Biochemist: The target is the N-terminal region of a MaoC-like dehydratase domain-containing protein from Sandarakinorhabdus: MTPDDLAHWQGWCGKAEWREEVLHGPDVLRLAEALGWDAESLGWPPLGHLALFLPPPGPRGPDGHPARGGFFPPVSLPRRMFAGADYRFHRPLIAGMPAVQMRVLDQLTPKQGKSGPLLLGRVWVTIWQEGEKALEEVQTIVWRDDGPPVPLPVPASPPPIGDAVFTPDPVQLFLFSAATANGHRIHYDAPYASAVEFCPGLVVHGPLVAAQLLGLWERRHGPARQFSFRAQAPLFAGQPITLSAGEDGLAARRCDGTLAQTATAG

The starting nanobody, numbered sequentially like the target, is: EVQLVESGGRLVRTGGSLRLSCAASGSIKNADVFGWFRQAPGKEREVVALIRLSKNSKWHADFVKGRFTISRDNAKNTVYLQMNSLKPEDTAVYYCAALRLGTDDDYWGQGTQVTVSS

In silico complex, binder last:
């Protein structure tokens, strides 16, 4: 990416997309199913808003993301990943009632990574309902070049120890993608994931894992006021993911012991 | 610290027009969102219109779309709500708010009464 390209892309910053909708409870229940969350007993799933305000229909790029040049600038780096998010929860969202979302690309920041140039995007999301701010989300999006092929992780001996383990399968990934309108092909298209993005298996969504970590915390402490997570390494369908909660925060470890995601809640 | 003062609320007839003003004091950042909210007696507060100061991006609730317009005068540090084709159901106290992103520190004005008569 060149200085002229970066200057051009800065023109996308600060423009807000606004959407109003009556919050549809059944959409949230579909997300709950994808998370393995017992909504009848426990209420809305952690990060239940991810099933709401889904992007409108439109053209898709070859990777299954929305075509570039719409909400996001036409970044020349081929790979786009969700790197993390920070949340403030001000009040619960209520199904059956109108809400308004503001979504804005707030900042683009070039960086130099280990494997080449990176472009970081900061997306700010705010939802209001009944005249009050209900939720804020600051997403970190990363655009990057292809990296080298990553081998499938080999299980560690002994396996990681934690408070919970789950093993997402391709059906769970499909349900989560459908519930969130996430068309990125690495989550469901094994030939594409292997041949084009060099993934050794279907990639588990960062927010899926984040919802599991927040759920672990909230079952012990009640509704969070804030939550932050960062993706650190990819996780793959069919492999166990170990979740832990402690005084130092929340973590997800993949089967080889690698720290794959960190989070905090409070 | 931001302080907000609304003005312009009064009695108007059905079909009339009115402009509300919200004068802001203190530092206003391009990332801030300003909004007009309203609350009728016995009803929940509702969002009427929002403006993000960066790029002058605006949103209007469906129940006022085509009738009300939020706007900003940067030189006067003032946000406006132009209200046209007023109806009795628009009767409410209207509040201006500065909605800071990433904090709990939203700032609210005292409100201005709008009454729409038959």
């Amino acid at each position: 990416m060149t200085p002229d390209d970066l200057a051009h892309w800065q023109g996308w910053c600060g423009k807000a997309e606004w959407r109003e909708e009556v919050l549809h409870g059944p959409d949230v229940l579909r997300l709950a199913e994808a998370l393995g969350w017992d909504a009848e007993s426990l209420g809305w799933p952690p990060l239940g808003h991810l099933a709401l305000f889904l992007p409108p229909p439109g053209p898709r790029g070859p990777d299954g993301h929305p075509a570039r040049g719409g909400f996001f600038p036409p970044v020349s780096l081929p790979r786009r990943m969700f790197a993390g998010a920070d949340y403030r929860f001000h009040r619960p969202l209520i199904a059956g009632m109108p809400a308004v979302q503001m979504r804005v690309l707030d900042q683009l920041t070039p960086k130099q990574g280990k494997s080449g140039p990176l472009l970081l995007g900061r997306v700010w999301v705010t939802i209001w309902q009944e005249g009050e701010k209900a939720l804020e989300e600051v997403q970190t999006i990363v655009w990057r070049d292809d990296g080298p092929p990553v081998p499938l992780p080999v299980p560690a001996s002994p396996p990681p120890i934690g408070d919970a383990v789950f093993t997402p399968d391709p059906v769970q990934l499909f349900l989560f993608s459908a519930a969130t309108a996430n068309g990125h092909r690495i989550h469901y298209d094994a030939p594409y994931a292997s041949a084009v993005e060099f993934c050794p298996g279907l990639v588990v969504h960062g927010p899926l894992v984040a919802a599991q970590l927040l759920g672990l915390w909230e079952r012990r402490h009640g509704p969070a006021r804030q939550f932050s997570f960062r993706a650190q390494a990819p996780l793959f369908a069919g492999q166990p993911i170990t979740l832990s909660a402690g005084e130092d925060g929340l973590a997800a470890r993949r089967c080889d012991g690698t720290l794959a995601q960190t989070a905090t809640a409070g | 610290e931001v302080q907000l003062v609304e003005s312009g609320g009064r009695l108007v007839r059905t079909g009339g027009s009115l402009r509300l003003s919200c004068a802001a004091s203190g530092s206003i950042k391009n990332a801030d969102v300003f909004g007009w909210f309203r609350q009728a007696p016995g009803k929940e507060r509702e969002v009427v219109a929002l403006i993000r100061l960066s790029k002058n991006s605006k949103w209007h609730a469906d129940f006022v779309k085509g009738r009300f317009t939020i706007s900003r005068d940067n030189a006067k540090n003032t946000v406006y709500l132009q209200m046209n084709s007023l109806k009795p159901e628009d009767t409410a106290v209207y509040y201006c708010a500065a909605l800071r992103l990433g904090t709990d520190d939203d700032y609210w004005g005292q409100g201005t009464q709008v009454t729409v008569s038959s």

Structural biologist: Every structure and effect on binding here is computed rather than measured.

Biochemist: How does a candidate with R52N in CDR2 and T103S in CDR3 fare?

Structural biologist: It ranks about level with the start, which remains the parent. R52 lies against target M102 and V104 and forms a salt bridge with target D106, whereas N52 touches only A16 and M102. S103 keeps the backbone hydrogen bond to target K133. Elsewhere, binder S54 meets target G14 and binder D104 pairs with target R88, so gains may offset losses.

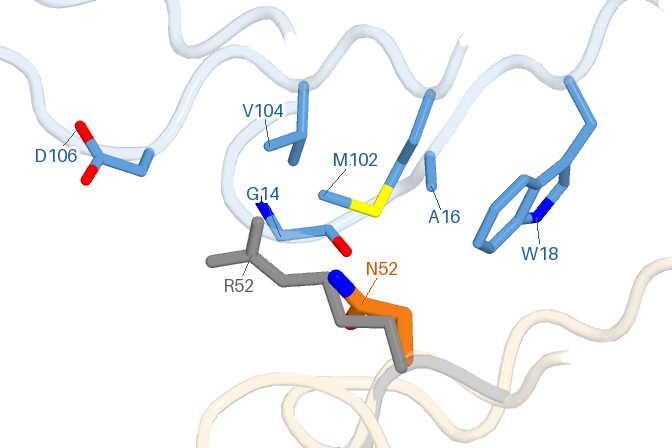
R52N near target A16, M102, V104 and D106, with the old side chain gray, the new one orange and target residues blue. These views use one predicted model apiece and draw its polar contacts as dashes; the description keeps to bonds found in a majority of the models.

Biochemist: What about R52Y?

Structural biologist: It is predicted to strengthen binding greatly, and this becomes the parent. Tyrosine also gives up the salt bridge, but keeps target M102 and V104 while adding G14 and A16. A broad ring probably suits this mostly nonpolar patch better than a charged or small polar group.

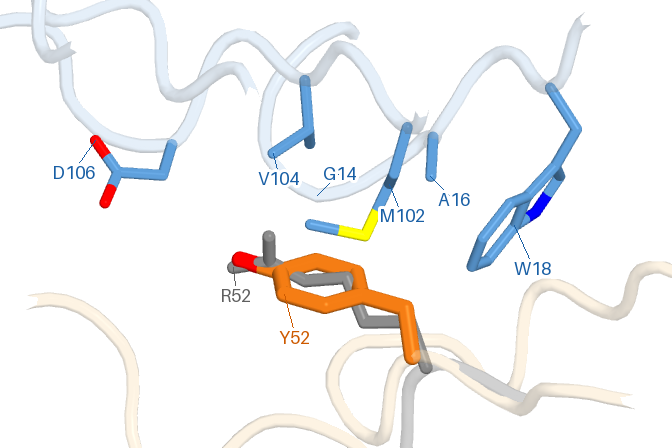
R52Y with target G14, A16, M102 and V104.

Biochemist: And K55H, also in CDR2?

Structural biologist: That ranks lower, so lysine stays. K55 hydrogen-bonds to the target backbone at G11 and C13 and rests against G14. Histidine keeps only the G14 contact, perhaps because it is too short to reach those backbone groups.

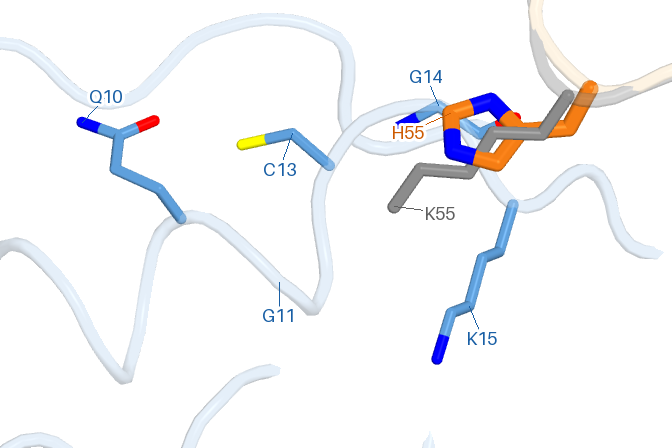
K55H with target G11, C13 and G14.

Biochemist: What does G102F do in CDR3?

Structural biologist: The candidate is more likely to bind, by the model, and the edit is carried forward. Glycine offers only backbone hydrogen bonds to target R88 and E136. Phenylalanine retains them and spreads over the target strands at D86, Y87, R88, E136, E137 and V138, apparently covering surface that glycine leaves bare.

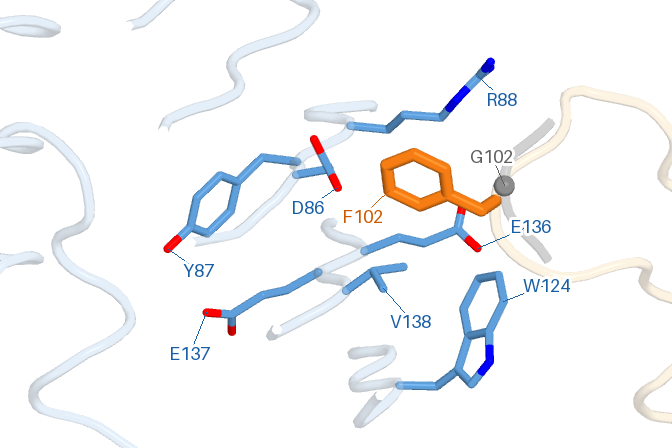
G102F with target D86, Y87, R88, E136, E137 and V138.

Biochemist: And F102L at that same position?

Structural biologist: It is predicted to weaken binding, so F102 stays. Leucine preserves the backbone bonds, but its side chain reaches only target E136 and V138. Binder L101 and D104 gain contacts with target T126 and H90, respectively, yet these seem not to replace the flat ring's coverage.

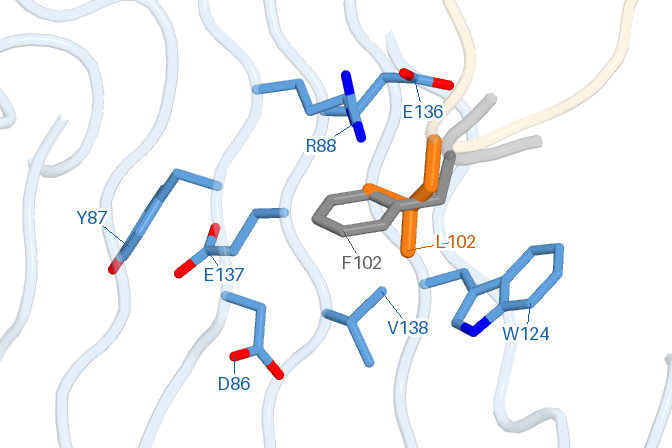
F102L with target D86, R88, E136 and V138.

Biochemist: What happens next door with L101N?

Structural biologist: It ranks below the parent and is dropped. Leucine touches target M102 and W124, while asparagine keeps only W124. A polar amide is probably a poor match for these hydrophobic partners. Binder D62 also stops packing against target E20.

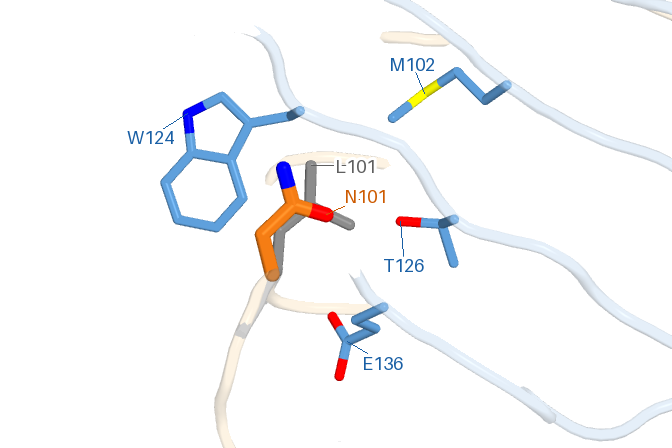
L101N with target M102, W124 and T126.

Biochemist: How about S54R in CDR2 together with L99I in CDR3?

Structural biologist: The pair ranks higher, and both edits join the parent. Serine only grazes target G14; arginine lies along C13 and G14 and engages target D106 through a salt bridge and a hydrogen bond to its backbone. I99 keeps target W128 and adds K133, while binder L101 gains target T126. Charge pairing and extra packing could both help, so neither edit can take the credit alone.

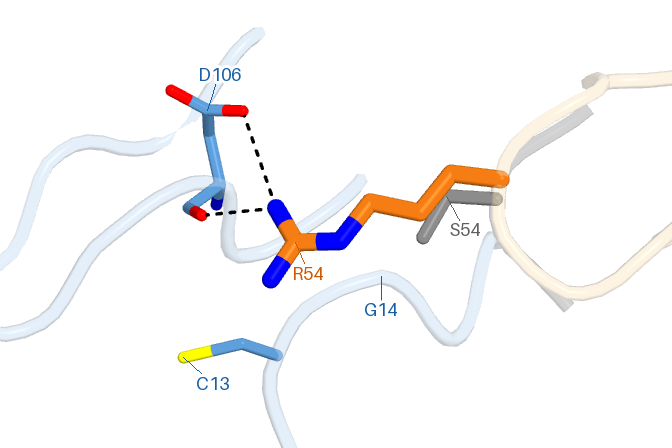
S54R with target C13, G14 and D106.

Biochemist: What does W59K do in CDR2?

Structural biologist: Predicted binding is essentially unchanged, and the parent keeps tryptophan. Both side chains contact target W18, E20 and V100. Lysine adds a salt bridge with E20, which may compensate for its smaller nonpolar surface.

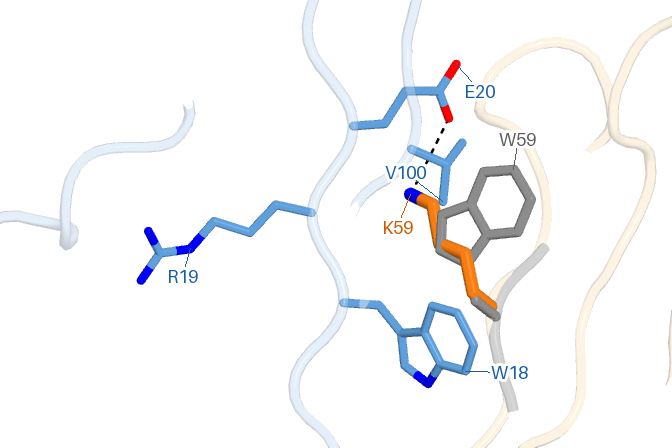
W59K with target W18, E20 and V100.

Biochemist: And K55V with S57I in the same loop?

Structural biologist: That candidate is far less likely to bind, by the model, and is discarded. V55 still touches target G14 but loses the hydrogen bonds to G11 and C13. S57 bonds to target W18 and the A16 backbone, whereas isoleucine merely brushes A16. Binder Y52 loses target G14 and binder R54 loses target C13, although binder D104 gains a salt bridge with target R225. Removing polar anchors may loosen the loop, but the edits' effects cannot be separated.

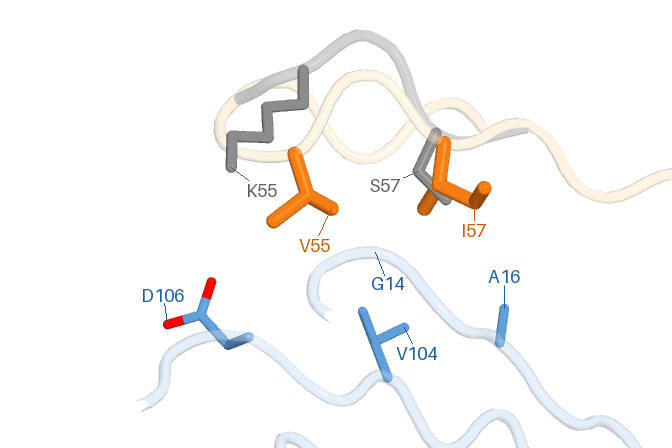
K55V and S57I, with the old binder laid onto the new pose, near target G14, A16, V104 and D106.

Biochemist: How does Y52F compare?

Structural biologist: It ranks about the same, so Y52 remains. Either ring covers target G14, A16, M102 and V104, suggesting that the ring matters here and the hydroxyl adds little.

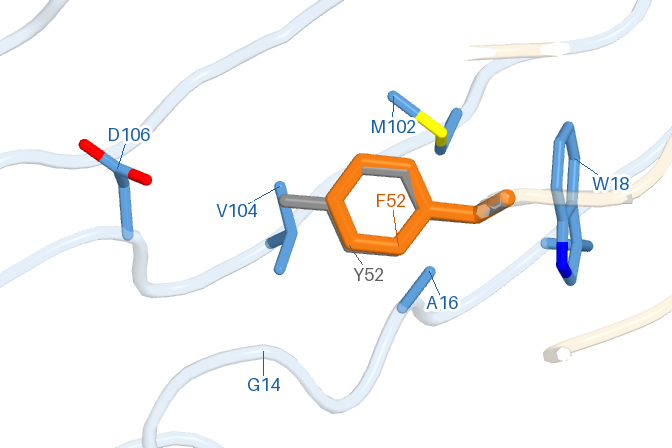
Y52F with target G14, A16, M102 and V104.

Biochemist: What about L101F?

Structural biologist: The ranking hardly moves, and leucine is retained. In this parent it touches target M102, W124, T126 and W128; phenylalanine keeps all but W128. Binder V33 also loses target M102, and binder S57 its bond to target A16. Given the asparagine result, hydrophobic character seems to matter more than exact shape.

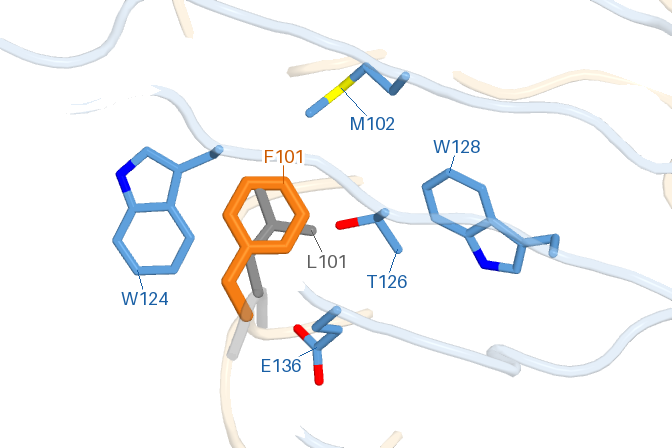
L101F with target M102, W124, T126 and W128.

Biochemist: And K58S in CDR2?

Structural biologist: It is about as likely to bind, by the model, so the parent stands. Lysine and serine both only skim target W18, which probably leaves little to gain or lose.

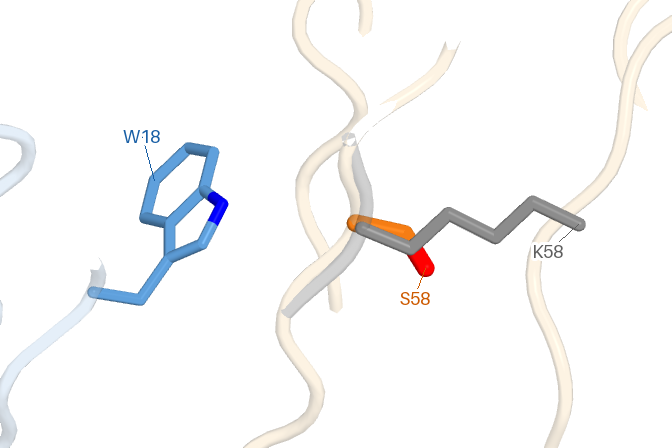
K58S with target W18.

Biochemist: What comes of F102Y?

Structural biologist: It ranks alongside the parent and is not adopted. Tyrosine still covers target D86, Y87, R88 and V138 and keeps the backbone bond to E136, though it loses the packing on E136 and the backbone bond to R88. Unlike leucine, it seems to preserve enough coverage of the strands.

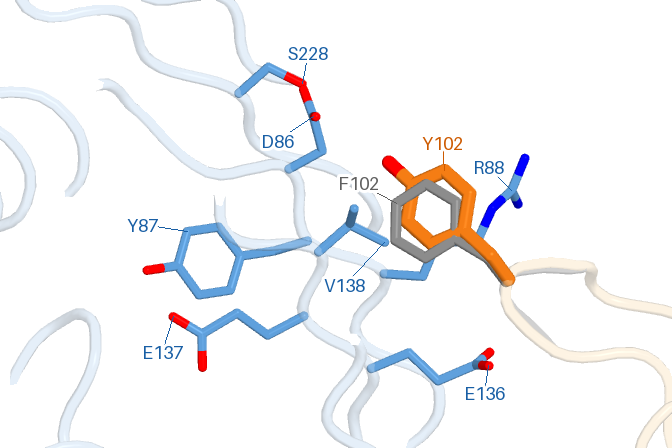
F102Y with target D86, Y87, R88, E136 and V138.

Biochemist: How about R100S in CDR3?

Structural biologist: Predicted binding holds steady, and R100 stays. This position hydrogen-bonds to target K133 through its backbone, which serine does too.

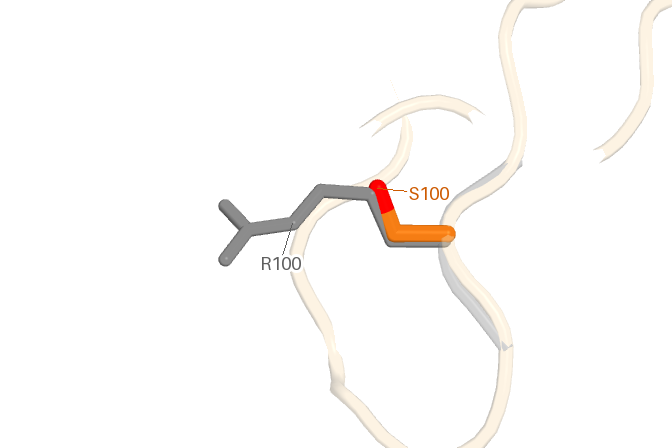
R100S, with no target residue close enough to be drawn.

Biochemist: And K55R combined with T103N?

Structural biologist: Together they rank about even with the parent, and neither is kept. R55 preserves the G14 contact and the bonds to the target backbone at G11 and C13, consistent with a need for a long hydrogen-bond donor. It also touches target K15, bringing like charges close. N103 keeps the backbone bond to target K133. Binder S57 and F102 lose their bonds to target A16 and R88, respectively; the contacts don't explain why this costs so little.

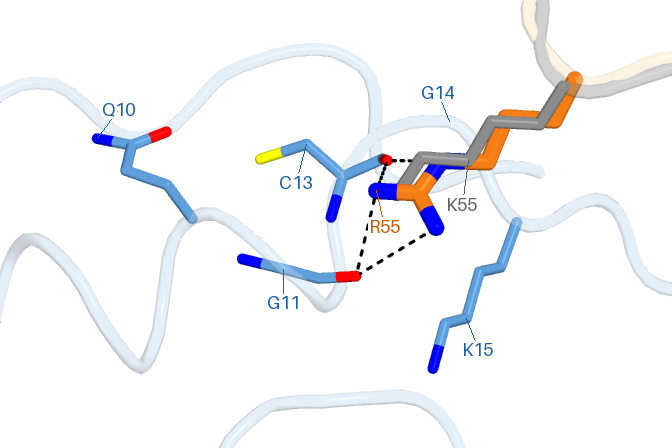
K55R with target G11, C13, G14 and K15.

Biochemist: Which design ranks highest overall?

Structural biologist: The one carrying R52Y, S54R, L99I and G102F. It ranks far above the start, and its interface is predicted with confidence: EVQLVESGGRLVRTGGSLRLSCAASGSIKNADVFGWFRQAPGKEREVVALIYLRKNSKWHADFVKGRFTISRDNAKNTVYLQMNSLKPEDTAVYYCAAIRLFTDDDYWGQGTQVTVSS

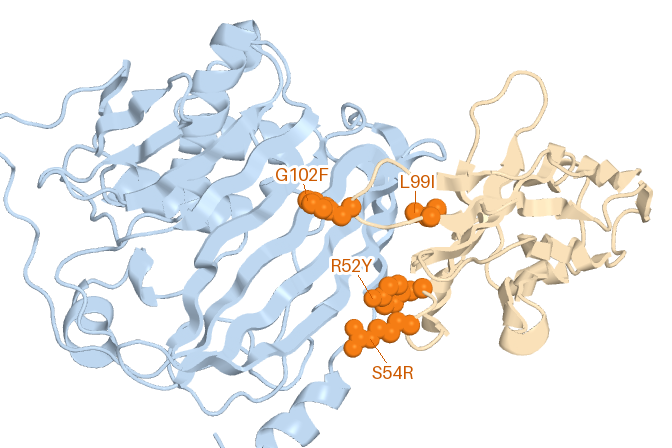
The final complex, with the target pale blue, the binder pale orange and side chains that differ from the start as orange spheres.

Biochemist: So what does this target want from a binder?

Structural biologist: The predictions favor aromatic rings at binder position 52, over target A16, M102 and V104, and at 102, across the strands bearing target R88 and V138. They favor a hydrophobic residue at 101, against target M102 and W124, and a long donor such as lysine at 55, reaching the target backbone. R54, paired with target D106, and I99 are favored as a combination. Binder positions 58, 59, 100 and 103 appear tolerant of the edits tried.

They argue against leucine or glycine at binder position 102, asparagine at 101, histidine at 55 and, above all, replacing both K55 and S57 with branched nonpolar side chains.